The target was a DUF6150 family protein from Betaproteobacteria.

Target sequence: MTIVYQISNPGDAQLRVALVDRGMADLLVYRTSSRGMASRDSVWYITRDRQEAGVRVCFVSLGMAQLRIAFVSTYGEAGWQNPQLRHARML

Starting antibody Fv, numbered sequentially along each chain: VH: QVQLVQSGAEVKKPGASVKVSCKAFGYTFTDYLMHWVRQAPGQGLEWVGWIDPEDGETNYAQKFQGRVTMTRDTSISTAYMELSRLRSDDTAVYYCARPVLWLSRRPSREYWGQGTMVTVSS VL: DIQMTQSPSSVSASVGDRVTIACRASQSIGIFLNWYQQRPGKAPQLLIYAASNLESGVPSRFSGSGSGTDFTLTINSLQPEDFATYYCQQNIKERSTFGGGTKLEIK

Computed backbone of the complex, before any changes:
């Protein structure tokens, strides 16, 4: 389950990401309002409850980022854009 | 322990084909890509391609398109690389490698096979 | 395919020295760059992935930096076991390429 808590301190983050244009992204992310749909790396349920979260994410500049992402508006658009990362299980 | 064990050395004539195997131990074979990399004597590393053991999808370096075929047998956790129409400049050590999953919740590491020497001579 | 250019092709250094090795990509590869060490007669070993992350068991005297097209591997306080050939590799999309290698020799 990819249950995300957003934080502002990069030092406390388990994952540092940069928001980029869709064409530059490594991962296209669909944000769901349904916790049950957040079963993949590319589908995030963003929580306000730190204790519920499986991952703490910080949005950072490109030079500090581990991963470039873009948000998409449909579930079907979500996914890894780099085929060499297709087996990644970050969450 | 994770280990990749490759088939033994091969001597071939120009125009023949060679098929190198790479048997995976100690991990779920379908959870990782398998890369193939070669190194001619005294030369640098050259990426040949990868196969996804889960569905058999492949990607090859441009120079090997049409001559290389990568396959796998998930029942015995074994990947294969076949190179056809061999030339003397295909003489190299051929490695299989399991890549690191740097975005994984559990840290992983990269593992390499011991290498398979393929000699192409008349 | 993306061309990877390493410089220098060889370098002589002494134990204790600081050495830097450069790698340049022909187009932007973001942070999708690996560094490998290969000792004579051995398979390559991953040192650094995603430009700056040390592989498990790699000594902290190794570090990587850069993004986009220009990348650097740095070895602080060179040790006898560090005399080897070093390769960069890009893995941004469906295909990879290696740089030509940098041979690090004892002075």
């Amino acid at each position: 389950m990819t249950i995300v808590y957003q934080i502002s301190n990069p030092g406390d983050a388990q994952l540092r990401v940069a928001l980029v244009d869709r064409g530059m992204a490594d991962l296209l992310v669909y944000r769901t309002s349904s916790r049950g749909m957040a079963s993949r790396d590319s589908v995030w349920y963003i929580t306000r409850d730190r204790q519920e979260a499986g991952v703490r994410v910080c949005f950072v500049s490109l030079g500090m980022a581990q991963l470039r992402i873009a948000f998409v508006s449909t579930y079907g658009e979500a996914g890894w854009q780099n085929p060499q990362l297709r087996h990644a299980r970050m969450l | 322990q994770v280990q990749l064990v490759q088939s033994g050395a091969e001597v071939k004539k120009p125009g023949a084909s060679v098929k190198v195997s790479c048997k995976a131990f100690g991990y779920t074979f379908t959870d990782y890509l398998m890369h193939w990399v070669r190194q001619a004597p005294g030369q640098g590393l050259e990426w040949v391609g990868w196969i996804d053991p889960e569905d058999g999808e492949t990607n090859y370096a441009q120079k090997f398109q049409g001559r290389v075929t990568m396959t796998r047998d998930t029942s015995i956790s074994t990947a294969y690389m076949e190179l056809s129409r061999l030339r003397s400049d295909d003489t190299a050590v051929y490695y299989c490698a399991r890549p690191v999953l740097w975005l994984s919740r559990r840290p992983s590491r990269e593992y390499w096979g011991q290498g398979t020497m393929v000699t192409v001579s008349s | 395919d993306i061309q990877m250019t390493q410089s220098p092709s060889s370098v002589s250094a002494s134990v204790g020295d600081r050495v830097t090795i450069a790698c340049r990509a022909s187009q932007s590869i973001g942070i999708f760059l690996n560094w490998y060490q290969q000792r004579p007669g051995k398979a390559p070993q991953l040192l650094i992935y995603a430009a700056s992350n040390l592989e498990s068991g790699v000594p902290s005297r190794f570090s990587g930096s850069g993004s986009g097209t220009d990348f650097t591997l740095t070895i602080n306080s060179l040790q006898p076991e560090d005399f080897a050939t070093y390769y960069c590799q890009q893995n941004i999309k469906e295909r990879s390429t290696f740089g030509g290698g940098t041979k690090l020799e004892i002075k």

All structures and outcomes here were computed from models of the binding interface, not measured.

## Mutant 1: VH L33I

VH L33I pushed predicted binding downward. In the parent sequence, this CDR-H1 leucine lay against Q84 and H87 of a target helix. The mutant could not be placed reliably, leaving it unclear why isoleucine fared worse in this background.

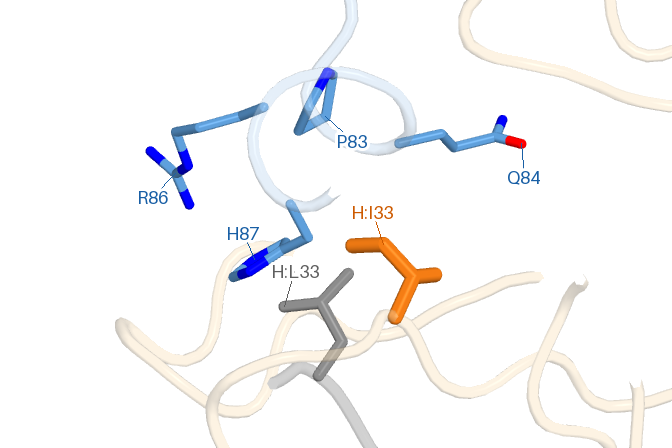
VH L33I near target P83, Q84, R86 and H87, with the old side chain gray, the new one orange and target residues blue. Only one of the repeated predictions is pictured each time, with dashes for its possible hydrogen bonds; the discussion ignores those that don't recur across predictions.

## Mutant 2: VL S96R

VL S96R was predicted to be strongly unfavorable for binding. The CDR-L3 serine had no consistent contact with the target, and the mutant's binding geometry was uncertain. A long, charged arginine may have been hard to accommodate there.

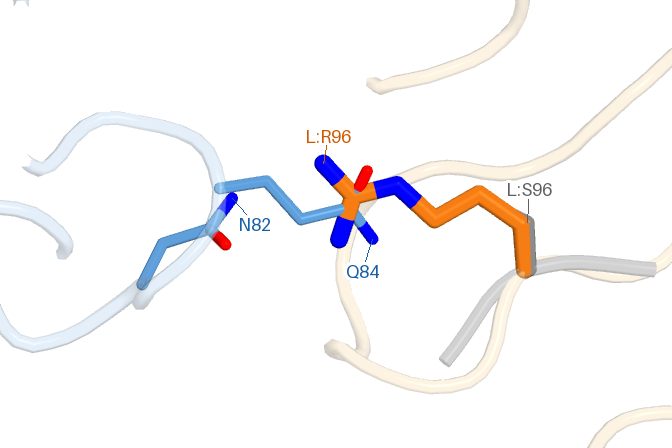
VL S96R laid onto the parent's pose, near target N82 and Q84.

## Mutant 3: VH E57R

With VH E57R, the complex was expected to form less readily. The CDR-H2 glutamate had formed a salt bridge with target R86, as had VH D52 and D55. No dependable model emerged, but reversing the charge probably replaced attraction with repulsion.

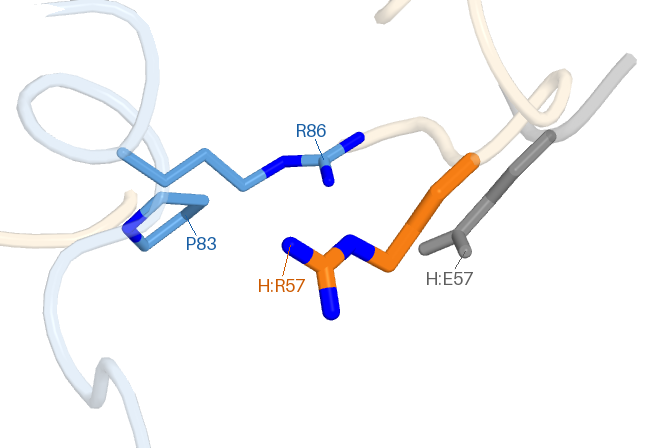
VH E57R beside target P83 and R86.

## Mutant 4: VH D55R + VL K93R + VL S96G

In the VH D55R + VL K93R + VL S96G mutant, the modelled interaction was greatly weakened. VH D55 had paired with target R86, VL K93 had made a backbone hydrogen bond to target Q84, and VL S96 had lacked a stable partner. Another positive charge near R86 was a plausible cause, but the mutant's contacts were unresolved and no single change could be blamed.

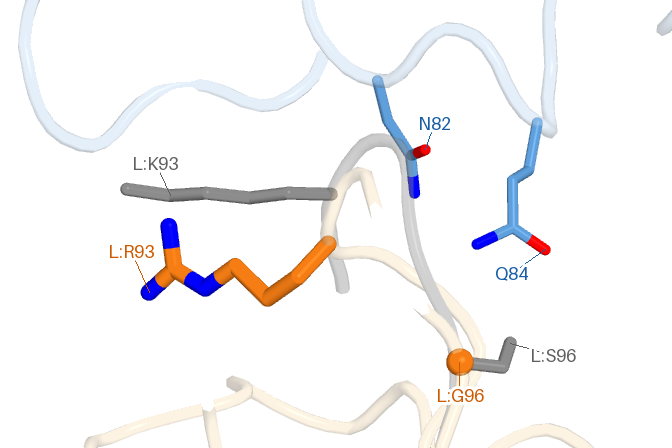
VL K93R + VL S96G laid onto the parent's pose, near target N82 and Q84.

## Mutant 5: VH L103D

VH L103D sharply lowered predicted affinity. This CDR-H3 leucine had rested against target L85, while its backbone hydrogen-bonded to that of target M90. The aspartate's position was uncertain, but a short, charged side chain would probably pay heavily for shedding water at a hydrophobic site.

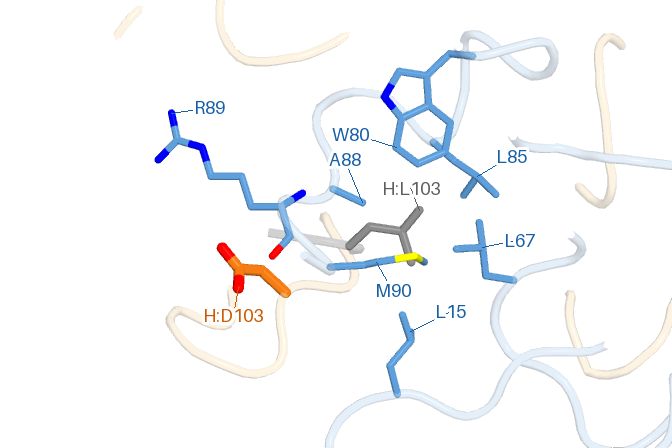
VH L103D among target L67, W80, L85, A88 and M90.

## Mutant 6: VL E94S

VL E94S moved computed binding downward. The CDR-L3 glutamate had leaned on target P83, illustrating how a charged residue can also supply packing. Serine may have been too short to do so, although no reliable structure confirmed this.

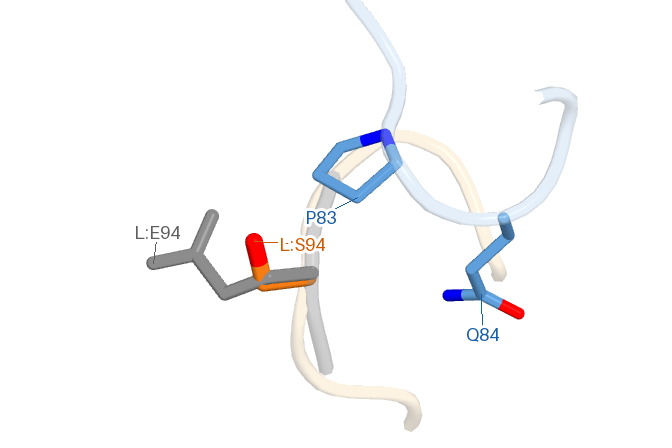
VL E94S laid onto the parent's pose, near target P83 and Q84.

## Mutant 7: VH S104L

VH S104L was favorable for predicted binding. The CDR-H3 serine had only grazed target R89 and M90, whereas leucine reached target Q14, L15, V55 and M90. Neighboring VH L103 gained contact with target L15 and A88 but lost its backbone hydrogen bond to target M90, and VH R105 stopped packing against that methionine. The added hydrophobic contact apparently outweighed these losses. This mutant became the parent sequence.

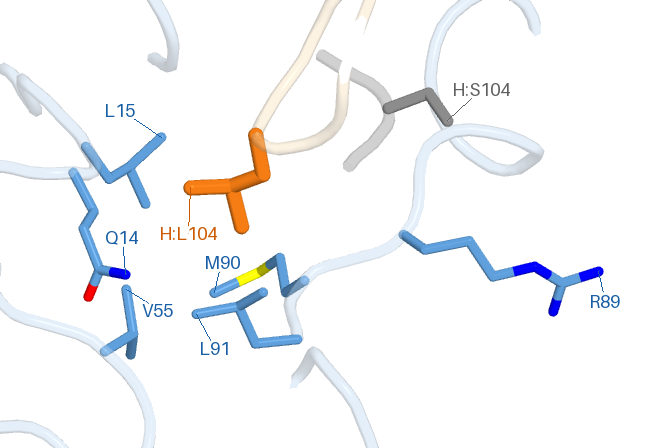
VH S104L near target Q14, L15, V55 and M90, with the old binder laid onto the new pose.

## Mutant 8: VH L101I

After VH L101I, the complex was expected to form more readily. The CDR-H3 leucine had contacted target H87, and isoleucine touched both H87 and A88.

The binder also shifted. VH E54 gained a salt bridge to target R89, VH P99 met target Q84, and VH L33 exchanged target H87 for P83. VH W102 lost contact with target Q66, and VH L103 with target L15. The benefit may therefore have come from repositioning as much as from local packing. The change was carried into the parent sequence.

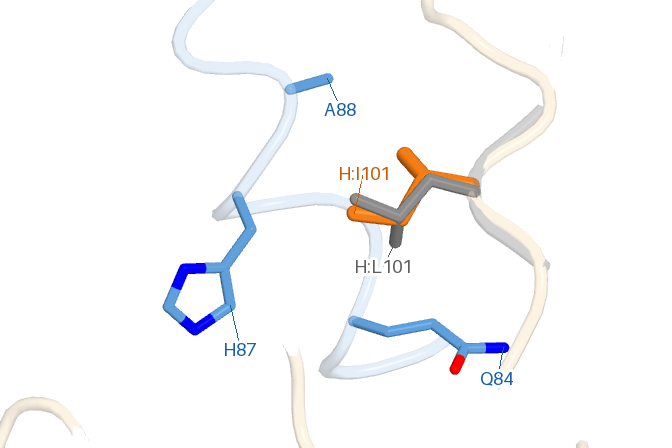
VH L101I near target Q84, H87 and A88, with the old binder laid onto the new pose.

## Mutant 9: VH L103Y

In the VH L103Y mutant, the predicted interaction was much weaker. Leucine had occupied a largely hydrophobic site formed by target D26, W80, L85, A88 and M90, of which tyrosine retained only M90. VH W102 lost its hydrogen bond to target D26 and its contact with target N82, and the bridge from VH E54 to target R89 disappeared. The aromatic ring was probably too bulky for the site.

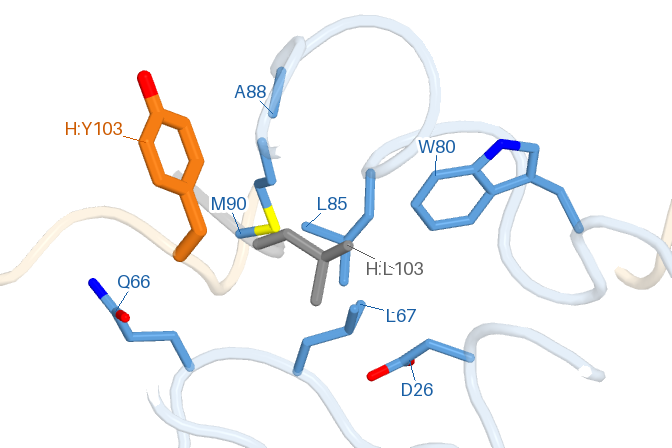
VH L103Y among target D26, W80, L85, A88 and M90.

## Mutant 10: VH L103V

VH L103V greatly reduced computed affinity. Valine kept target W80 and A88 and added L67, but gave up D26, L85 and M90. VL I31 gained contact with target R68 while losing its backbone hydrogen bond to target G23. The links from VH D31 to target H87 and from VH E54 to target R89 also broke. Hydrophobicity alone seemed insufficient without leucine's reach and shape.

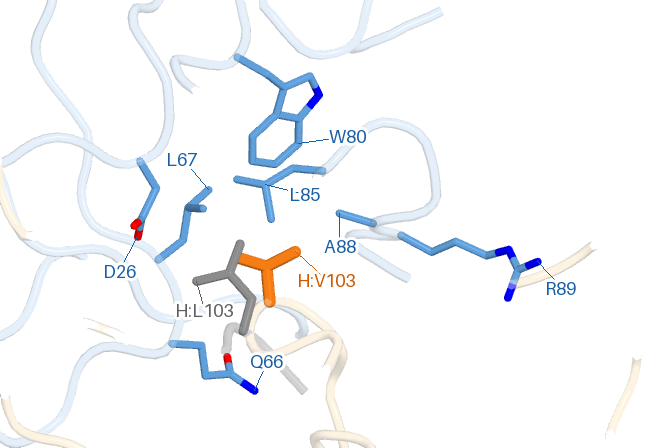
VH L103V among target D26, L67, W80, L85 and A88.

## Mutant 11: VH L33I + VH I101L + VL I92L

Together, VH L33I + VH I101L + VL I92L pushed predicted binding upward. VH I33 kept the contacts with target P83 and Q84 and added a backbone hydrogen bond to Q84. The restored VH L101 covered target Q84 and L85 as well as H87 and A88. VL L92, like the isoleucine before it, only brushed target Q81.

Elsewhere, VH D31 moved its backbone hydrogen bond from target H87 to Q84, VH Y32 settled against Q84, and VH E54 gained a salt bridge to target R86. VL K93 lost a hydrogen bond to target Q81.

All three changes entered the parent sequence, and none could be credited alone. VH L33I had been unfavorable by itself, and isoleucine had previously beaten leucine at VH 101, so their effects may have depended on the surrounding sequence.

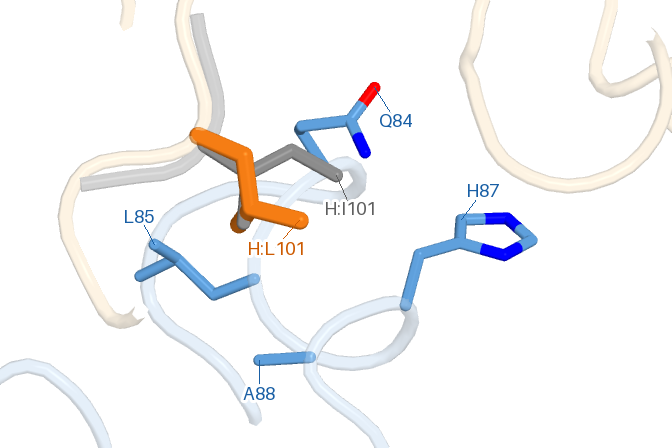
VH I101L beside target Q84, L85, H87 and A88.

## Mutant 12: VH I33A

VH I33A was highly unfavorable for modelled binding. Isoleucine had pressed against target P83 and Q84, with a backbone hydrogen bond to the latter. The mutant gave no trustworthy pose, but alanine's methyl group was probably too small to preserve that packing.

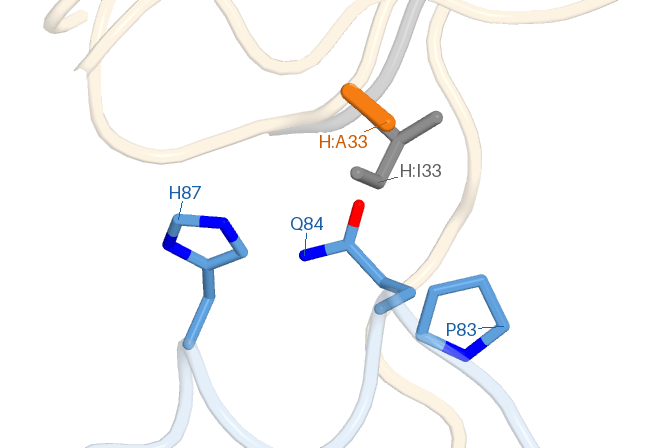
VH I33A laid onto the parent's pose, near target P83, Q84 and H87.

## Mutant 13: VL L92V

With VL L92V, the complex was predicted to form far less readily. Both leucine and valine at this CDR-L3 position made only glancing contact with target Q81, so the contacts did not explain the loss.

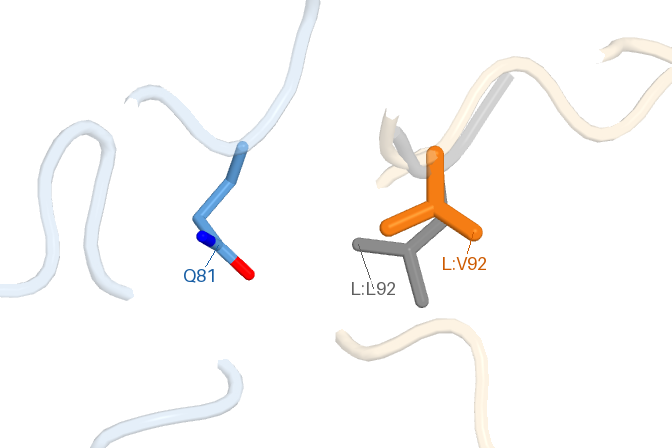
VL L92V beside target Q81.

## Mutant 14: VH L103F

In the VH L103F mutant, the computed interaction was severely weakened. Leucine had nestled among target D26, L67, W80, L85, A88 and M90. Phenylalanine could not be positioned with confidence, but its outcome, like tyrosine's, suggested a site poorly shaped for an aromatic ring.

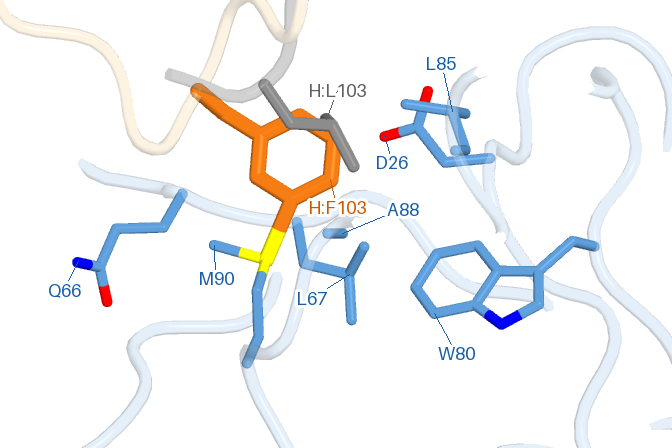
VH L103F among target D26, L67, W80, L85, A88 and M90.

## Mutant 15: VL L92N

VL L92N steeply lowered predicted affinity. Leucine had scarcely touched target Q81, whereas asparagine hydrogen-bonded to its backbone, so the direct contacts again offered no explanation. Together with the valine result, this hinted that a larger aliphatic side chain helped support the loop.

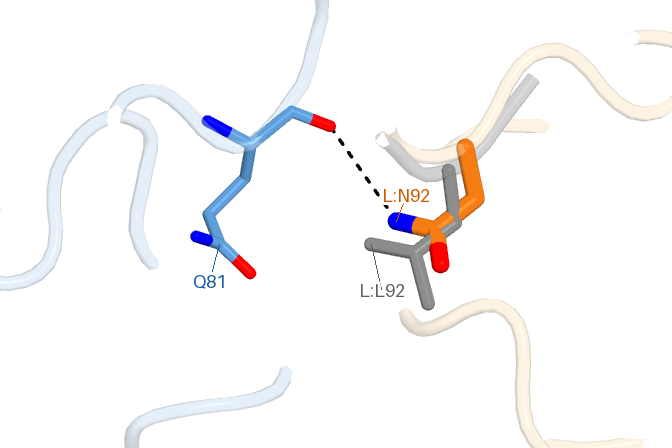
VL L92N beside target Q81.

## Mutant 16: VL N91S

VL N91S drove predicted binding far downward. The CDR-L3 asparagine had made a backbone hydrogen bond to target N82, and the mutant's contacts could not be established. Serine can in principle preserve a backbone bond, so a disturbed loop shape was one possible cause.

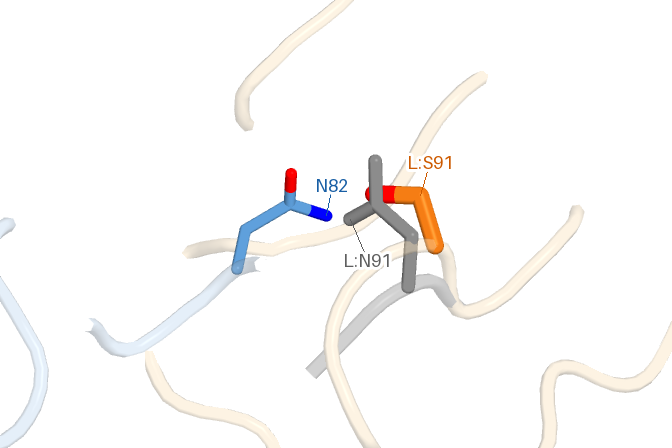
VL N91S laid onto the parent's pose, near target N82.

## The final design

Mutant 11 was the best overall, with far better predicted binding than the start. It carried VH L33I + VH S104L + VL I92L, while VH 101 had returned to leucine.

Final sequence: VH: QVQLVQSGAEVKKPGASVKVSCKAFGYTFTDYIMHWVRQAPGQGLEWVGWIDPEDGETNYAQKFQGRVTMTRDTSISTAYMELSRLRSDDTAVYYCARPVLWLLRRPSREYWGQGTMVTVSS VL: DIQMTQSPSSVSASVGDRVTIACRASQSIGIFLNWYQQRPGKAPQLLIYAASNLESGVPSRFSGSGSGTDFTLTINSLQPEDFATYYCQQNLKERSTFGGGTKLEIK

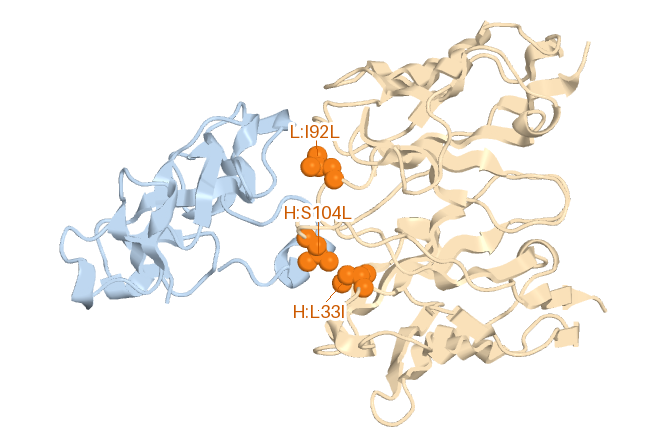
The final complex, with the target pale blue, the binder pale orange and side chains differing from the start as orange spheres.

## What the predictions favored

The predictions favored aliphatic packing around the target helix from P83 to A88. VH 103 preferred leucine over every acidic, smaller or aromatic replacement tried. Leucine also outperformed serine at VH 104, where it finally rested on target A88. VH 33 and VH 101 suited leucine or isoleucine, with VH I33 and L101 in the best combination.

Polar contacts surrounded this packing. Acidic VH D52, E54 and D55 paired with target R86, and VH D31 and E54 with target R89. VH W102 hydrogen-bonded to target D26. Beside target Q81 and N82, the models favored asparagine at VL 91 and leucine at VL 92, despite the latter's minimal contact.

The predictions argued against positive charge facing target R86, arginine at VL 96, asparagine at VL 92, and smaller side chains at VH 33, VL 91, VL 92 or VL 94.